# Edits to a nanobody against a Sphingobacterium NIL domain

A phenylalanine stands out from a strand of the target, a NIL domain from Sphingobacterium. Hydrophobic side chains surround it, and an acidic loop forms another part of the site.

Target sequence: MKARQVLIFKSSVKTKDKKNFLMQLLHAHLPQVQSATVDLDDEDSIFRVETEDCSVDLLTDFLRKHGIRIDFLARFIVA

Starting nanobody, 122 residues: QVQLVESGGALVQPGGSLRLSCAASGFTFIFFAMRWYRQAPGKEREWVAGIYIQSGTASYEDSVEGRFTISRDDARNTVYLQMNSLKPEDTAVYYCTKLVFDLRSLGFYAYWGQGTQVTVSS

All structures and effects here are computed, and none has been confirmed by experiment. Residues are numbered sequentially along each chain, with no antibody numbering scheme, and every edit is to the binder.

That phenylalanine is target F76, initially met by binder I30, F32 and F101. The acidic loop, target D42, E43 and D44, faces binder R35, W47, Y52 and S59. Each trial is compared with the working design, the best variant so far.

## Trial 1: F to V at position 101

Q: What does F to V at position 101, in CDR3, do?

A: The predicted effect is negative. Binder F101 lies against target V6 and F76, while valine keeps only F76 and is probably too short to span the patch. The working design is unchanged.

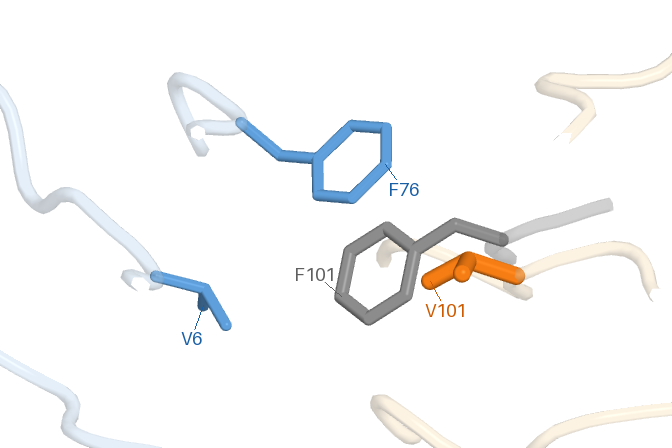
F to V at position 101, with the old side chain gray, the new one orange, and target V6 and F76 blue. In every panel, a dashed line is a polar contact in that particular model; only those that persist from model to model count as bonds in the text.

## Trial 2: Q to E at position 54, L to R at position 106

Q: How does Q to E at position 54 (CDR2) fare with L to R at position 106 (CDR3)?

A: The pair has a negative predicted effect and is dropped. Binder E54 retains glutamine's contact with target A74 and hydrogen bond to the R75 backbone, and adds F72. Binder R106 gains a salt bridge with target E50 but approaches the positive R4. Repulsion may contribute, though neither edit is isolated.

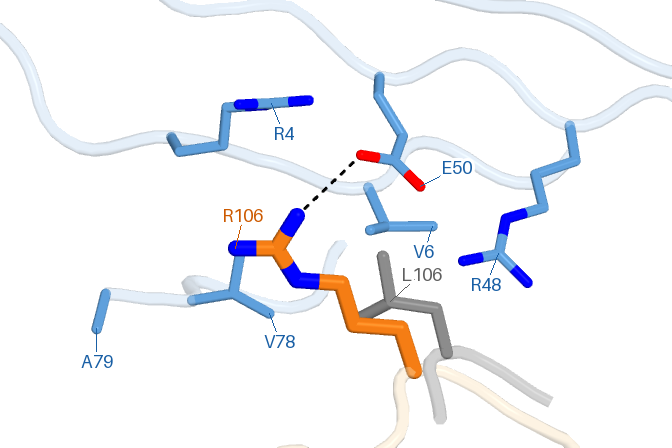
L to R at position 106, near target R4, R48, E50 and V78.

## Trial 3: F to V at position 31, Q to E at position 54

Q: What if Q to E at position 54 accompanies F to V at position 31, in CDR1?

A: The predicted effect is negative, so neither is kept. Binder position 31 loses a marginal contact with target F76, while binder E54 again reaches target F72. Glutamate is common to this pair and the previous one, which makes it a suspect without proving it responsible.

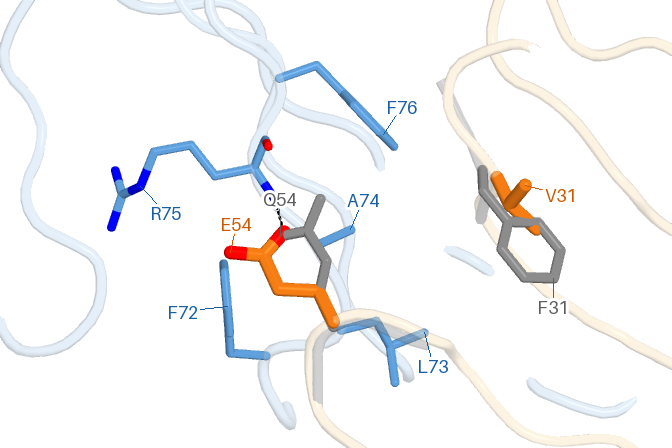
Q to E at position 54 and F to V at position 31, with target F72 through F76.

## Trial 4: F to P at position 29, T to I at position 57

Q: What follows from F to P at position 29 (CDR1) plus T to I at position 57 (CDR2)?

A: The predicted effect is positive, and both enter the working design. Binder position 29 has no lasting target contact either way, and position 57 stays against target L73. Isoleucine may suit that leucine better than polar threonine, or proline may stiffen CDR1, but their contributions cannot be separated.

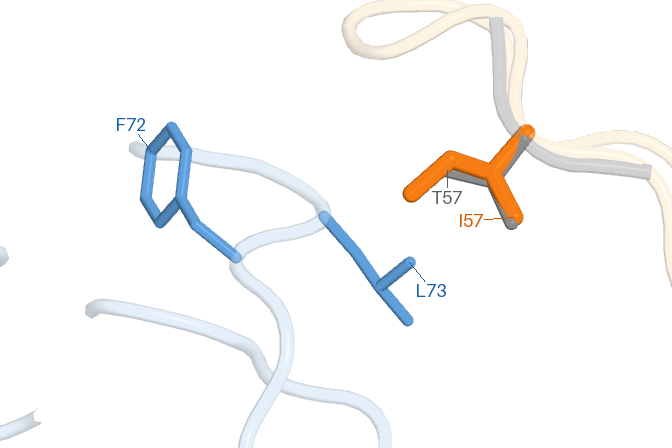
T to I at position 57, beside target F72 and L73.

## Trial 5: I to M at position 57

Q: Does I to M at position 57 make a difference?

A: The predicted effect is about neutral, and isoleucine stays. Methionine preserves the contact with target L73 and extends to D71, suggesting that either hydrophobic side chain serves.

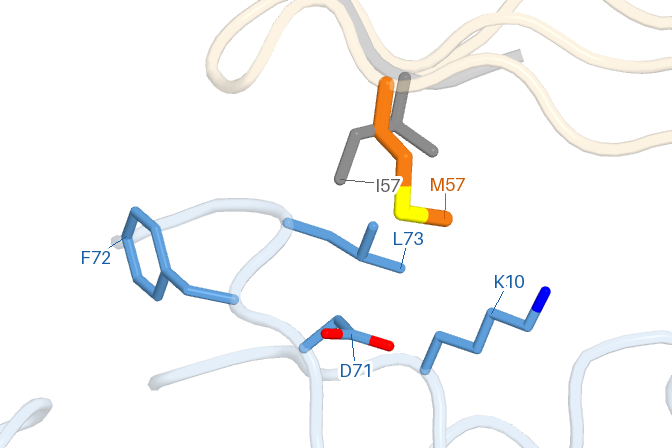
I to M at position 57, with target K10, D71, F72 and L73.

## Trial 6: R to Y at position 35

Q: How does R to Y at position 35, in CDR1, compare?

A: Its predicted effect is negative. Binder R35 forms a salt bridge with target D42, which tyrosine only grazes. The acidic loop appears to favor a positive partner here, and arginine remains.

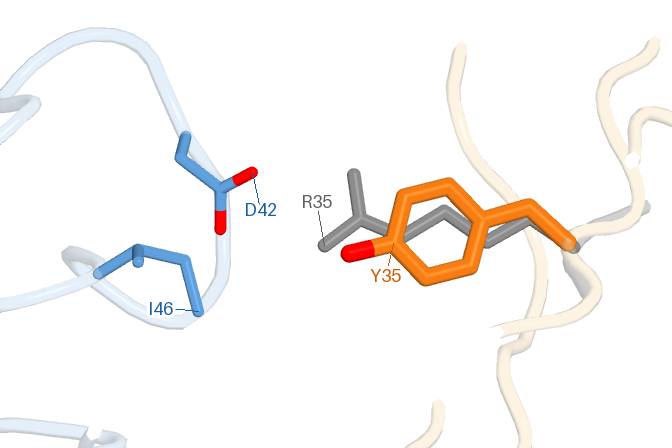
R to Y at position 35, near target D42 and I46.

## Trial 7: L to N at position 106

Q: What is the effect of L to N at position 106?

A: It is predicted to be negative. Binder L106 nestles against target V6, E50 and V78, and its backbone hydrogen-bonds to R48. Asparagine keeps only that bond, so the likely cost is lost nonpolar contact. Leucine stays.

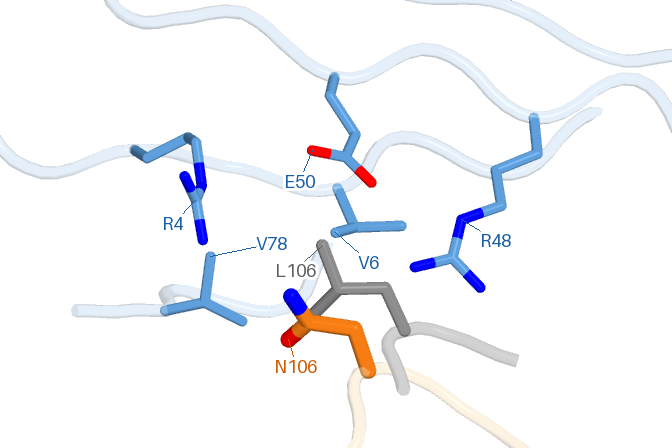
L to N at position 106, among target V6, R48, E50 and V78.

## Trial 8: L to D at position 106

Q: What happens with L to D at position 106?

A: The predicted effect is strongly negative, and the edit is discarded. Aspartate forms salt bridges with target R4 and R48, but gives up leucine's packing and sits near the negative target E50. Those costs, and that of stripping water from a charge, plausibly outweigh the new bridges.

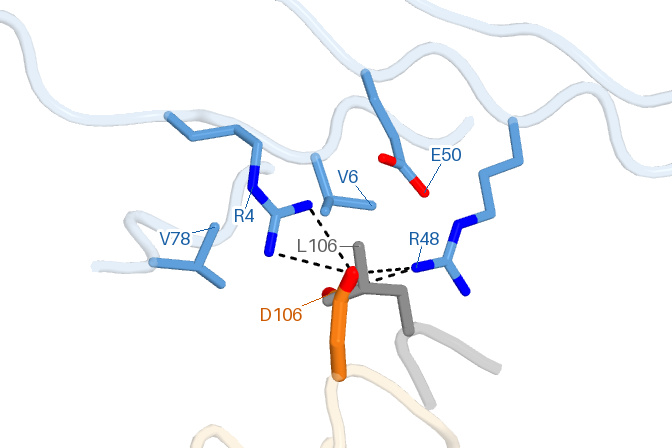
L to D at position 106, with target R4, R48 and E50.

## Trial 9: F to V at position 101

Q: How does F to V at position 101 fare now that the binder carries P29 and I57?

A: Here the predicted effect is strongly negative. In this working design, binder F101 spans target V6, F76 and V78, whereas valine reaches only F76. Binder F32 also loses target L73 and A74, suggesting wider disruption. Phenylalanine is retained.

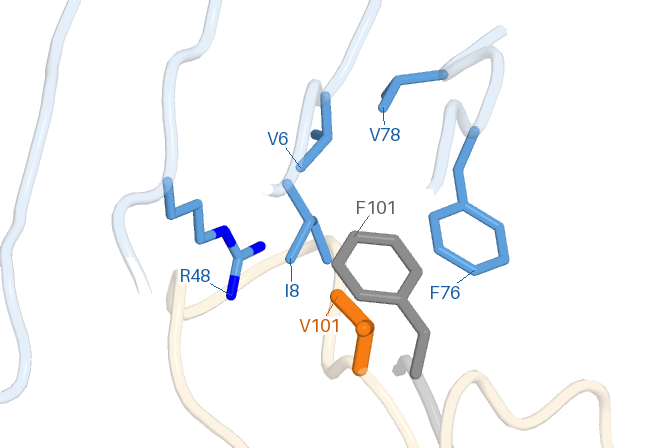
F to V at position 101, facing target V6, F76 and V78.

## Trial 10: S to T at position 55

Q: What does S to T at position 55, in CDR2, change?

A: It has a positive predicted effect and joins the working design. Serine rests on target L73 and shares a backbone-to-backbone hydrogen bond with it. Threonine lacks that bond but contacts both target F72 and L73, so its extra methyl group may cover this hydrophobic stretch better.

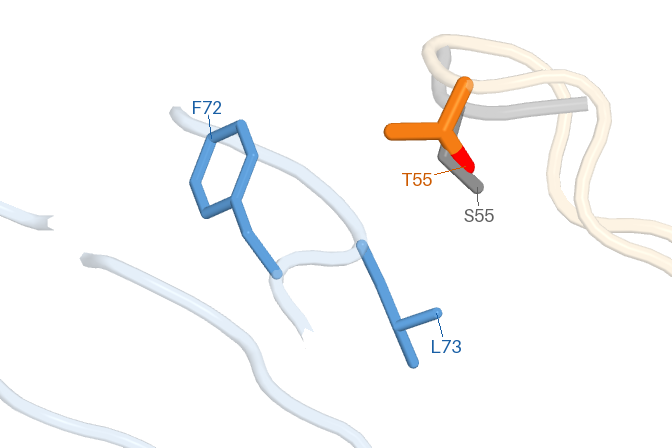
S to T at position 55, beside target F72 and L73.

## Trial 11: F to D at position 31

Q: What comes of F to D at position 31?

A: The predicted effect is positive, and the edit is carried forward. Both side chains merely brush target F76. Elsewhere, binder T55 gains a hydrogen bond to the target L73 backbone, while binder I30 and Y52 stop packing against target F76 and D44, respectively. These contacts do not clearly explain the gain.

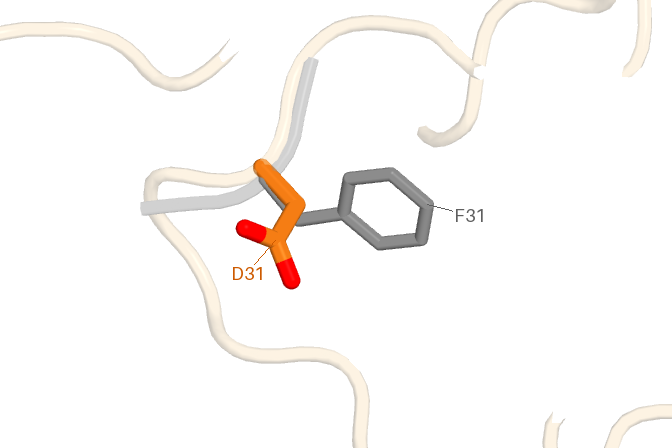
F to D at position 31, with no target residue near enough to draw.

## Trial 12: R to T at position 35, S to R at position 59

Q: How does R to T at position 35 combine with S to R at position 59, in CDR2?

A: Together they have a strongly negative predicted effect and are set aside. The binder loses the R35 salt bridge to target D42 and the S59 hydrogen bond to target D44. Binder R59 forms salt bridges with target E43 and D44, but lies near the positive K10. The relocated charge apparently fails to compensate, though either edit could be responsible.

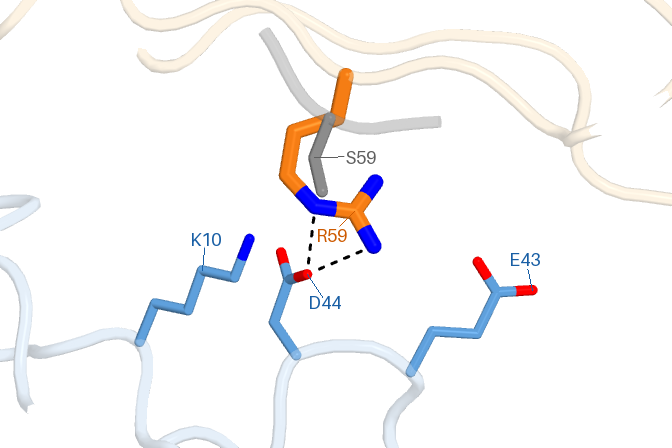
S to R at position 59, near target K10, E43 and D44.

## Trial 13: S to V at position 59

Q: What does S to V at position 59 do?

A: The predicted effect is negative, so serine stays. Valine only skims target K10 and D44 and has no hydroxyl to bond with D44, which probably accounts for the drop.

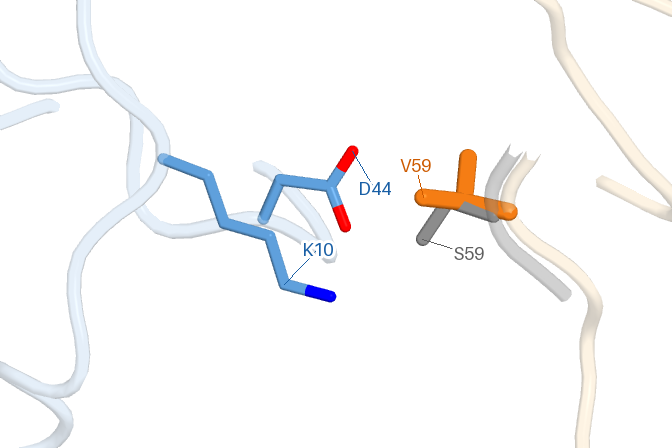
S to V at position 59, with target K10 and D44.

## Trial 14: Y to F at position 52

Q: How does the design respond to Y to F at position 52, in CDR2?

A: The predicted effect is strongly negative. Phenylalanine contacts target D44 and L73 but cannot make tyrosine's hydrogen bond to D44. Since only the hydroxyl differs, that bond seems important, and tyrosine is kept.

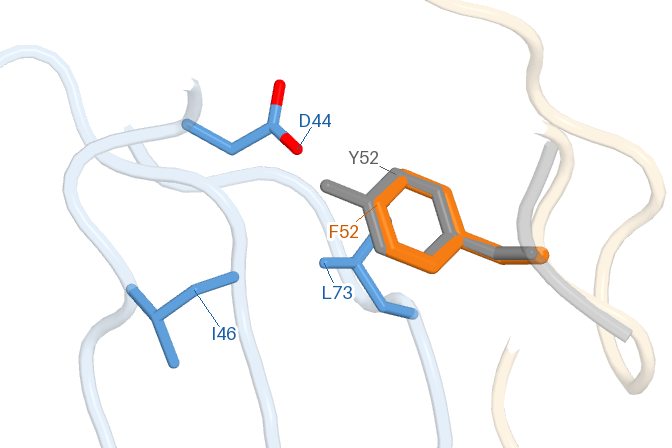
Y to F at position 52, beside target D44, I46 and L73.

## Trial 15: L to M at position 103

Q: What results from L to M at position 103, in CDR3?

A: The predicted effect is essentially neutral, and leucine remains. Each side chain makes only glancing contact with target I77 and V78, consistent with a peripheral position.

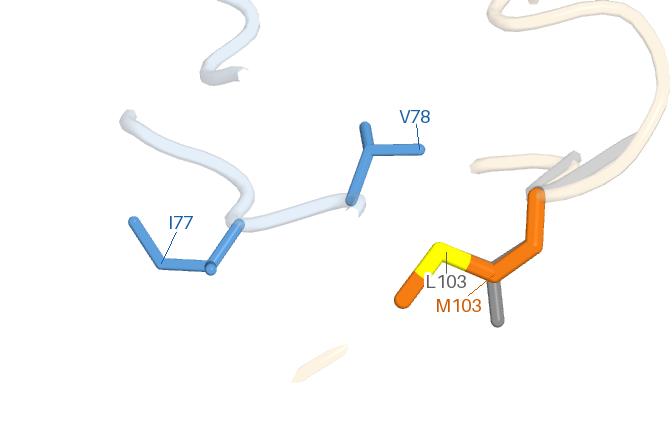
L to M at position 103, near target I77 and V78.

## Trial 16: Y to P at position 52

Q: What is the outcome of Y to P at position 52?

A: A strongly negative predicted effect leaves the working design as it is. Proline still touches target L73 but loses the hydrogen bond to D44. Binder T55 and S59 lose their hydrogen bonds too, and binder I57 leaves target L73, suggesting that proline distorts CDR2.

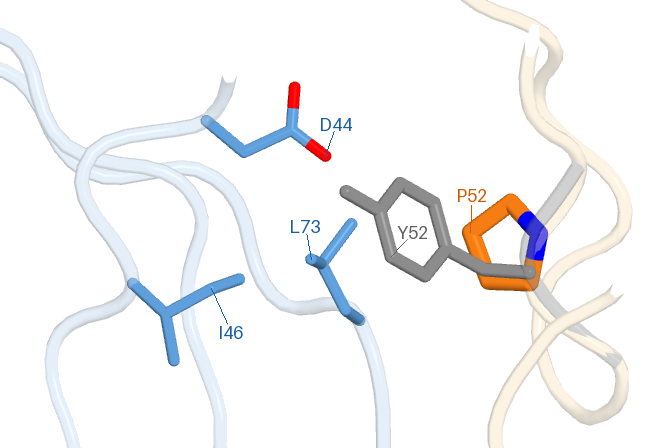
Y to P at position 52, with target D44, I46 and L73.

## The resulting design

The best design overall carries F to P at position 29, F to D at position 31, S to T at position 55 and T to I at position 57. Relative to the start, their combined predicted effect is strongly positive, and the interface is modelled with confidence.

Final sequence: QVQLVESGGALVQPGGSLRLSCAASGFTPIDFAMRWYRQAPGKEREWVAGIYIQTGIASYEDSVEGRFTISRDDARNTVYLQMNSLKPEDTAVYYCTKLVFDLRSLGFYAYWGQGTQVTVSS

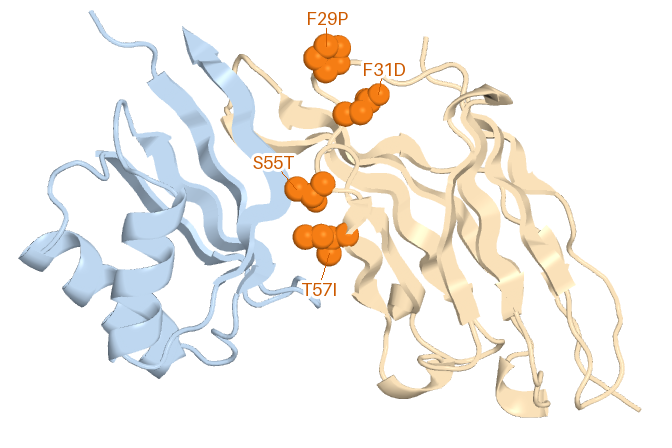
The final complex, with the target pale blue, the binder pale orange and side chains that differ from the start as orange spheres.

## What this target wants

On the target's strands, the predictions favor bulky hydrophobic partners: binder F101 over target V6, F76 and V78, with binder L106 alongside. Binder F32 and F108 cover target I8, though neither is varied. Around target L73, the predictions favor threonine at binder position 55 and accept isoleucine or methionine at 57.

At the acidic loop, they favor binder R35 opposite target D42, and the hydroxyls of binder Y52 and S59 opposite target D44. They argue against removing these polar partners, putting proline at 52, shrinking the side chain at 101, or making 106 polar or charged, even when new salt bridges form.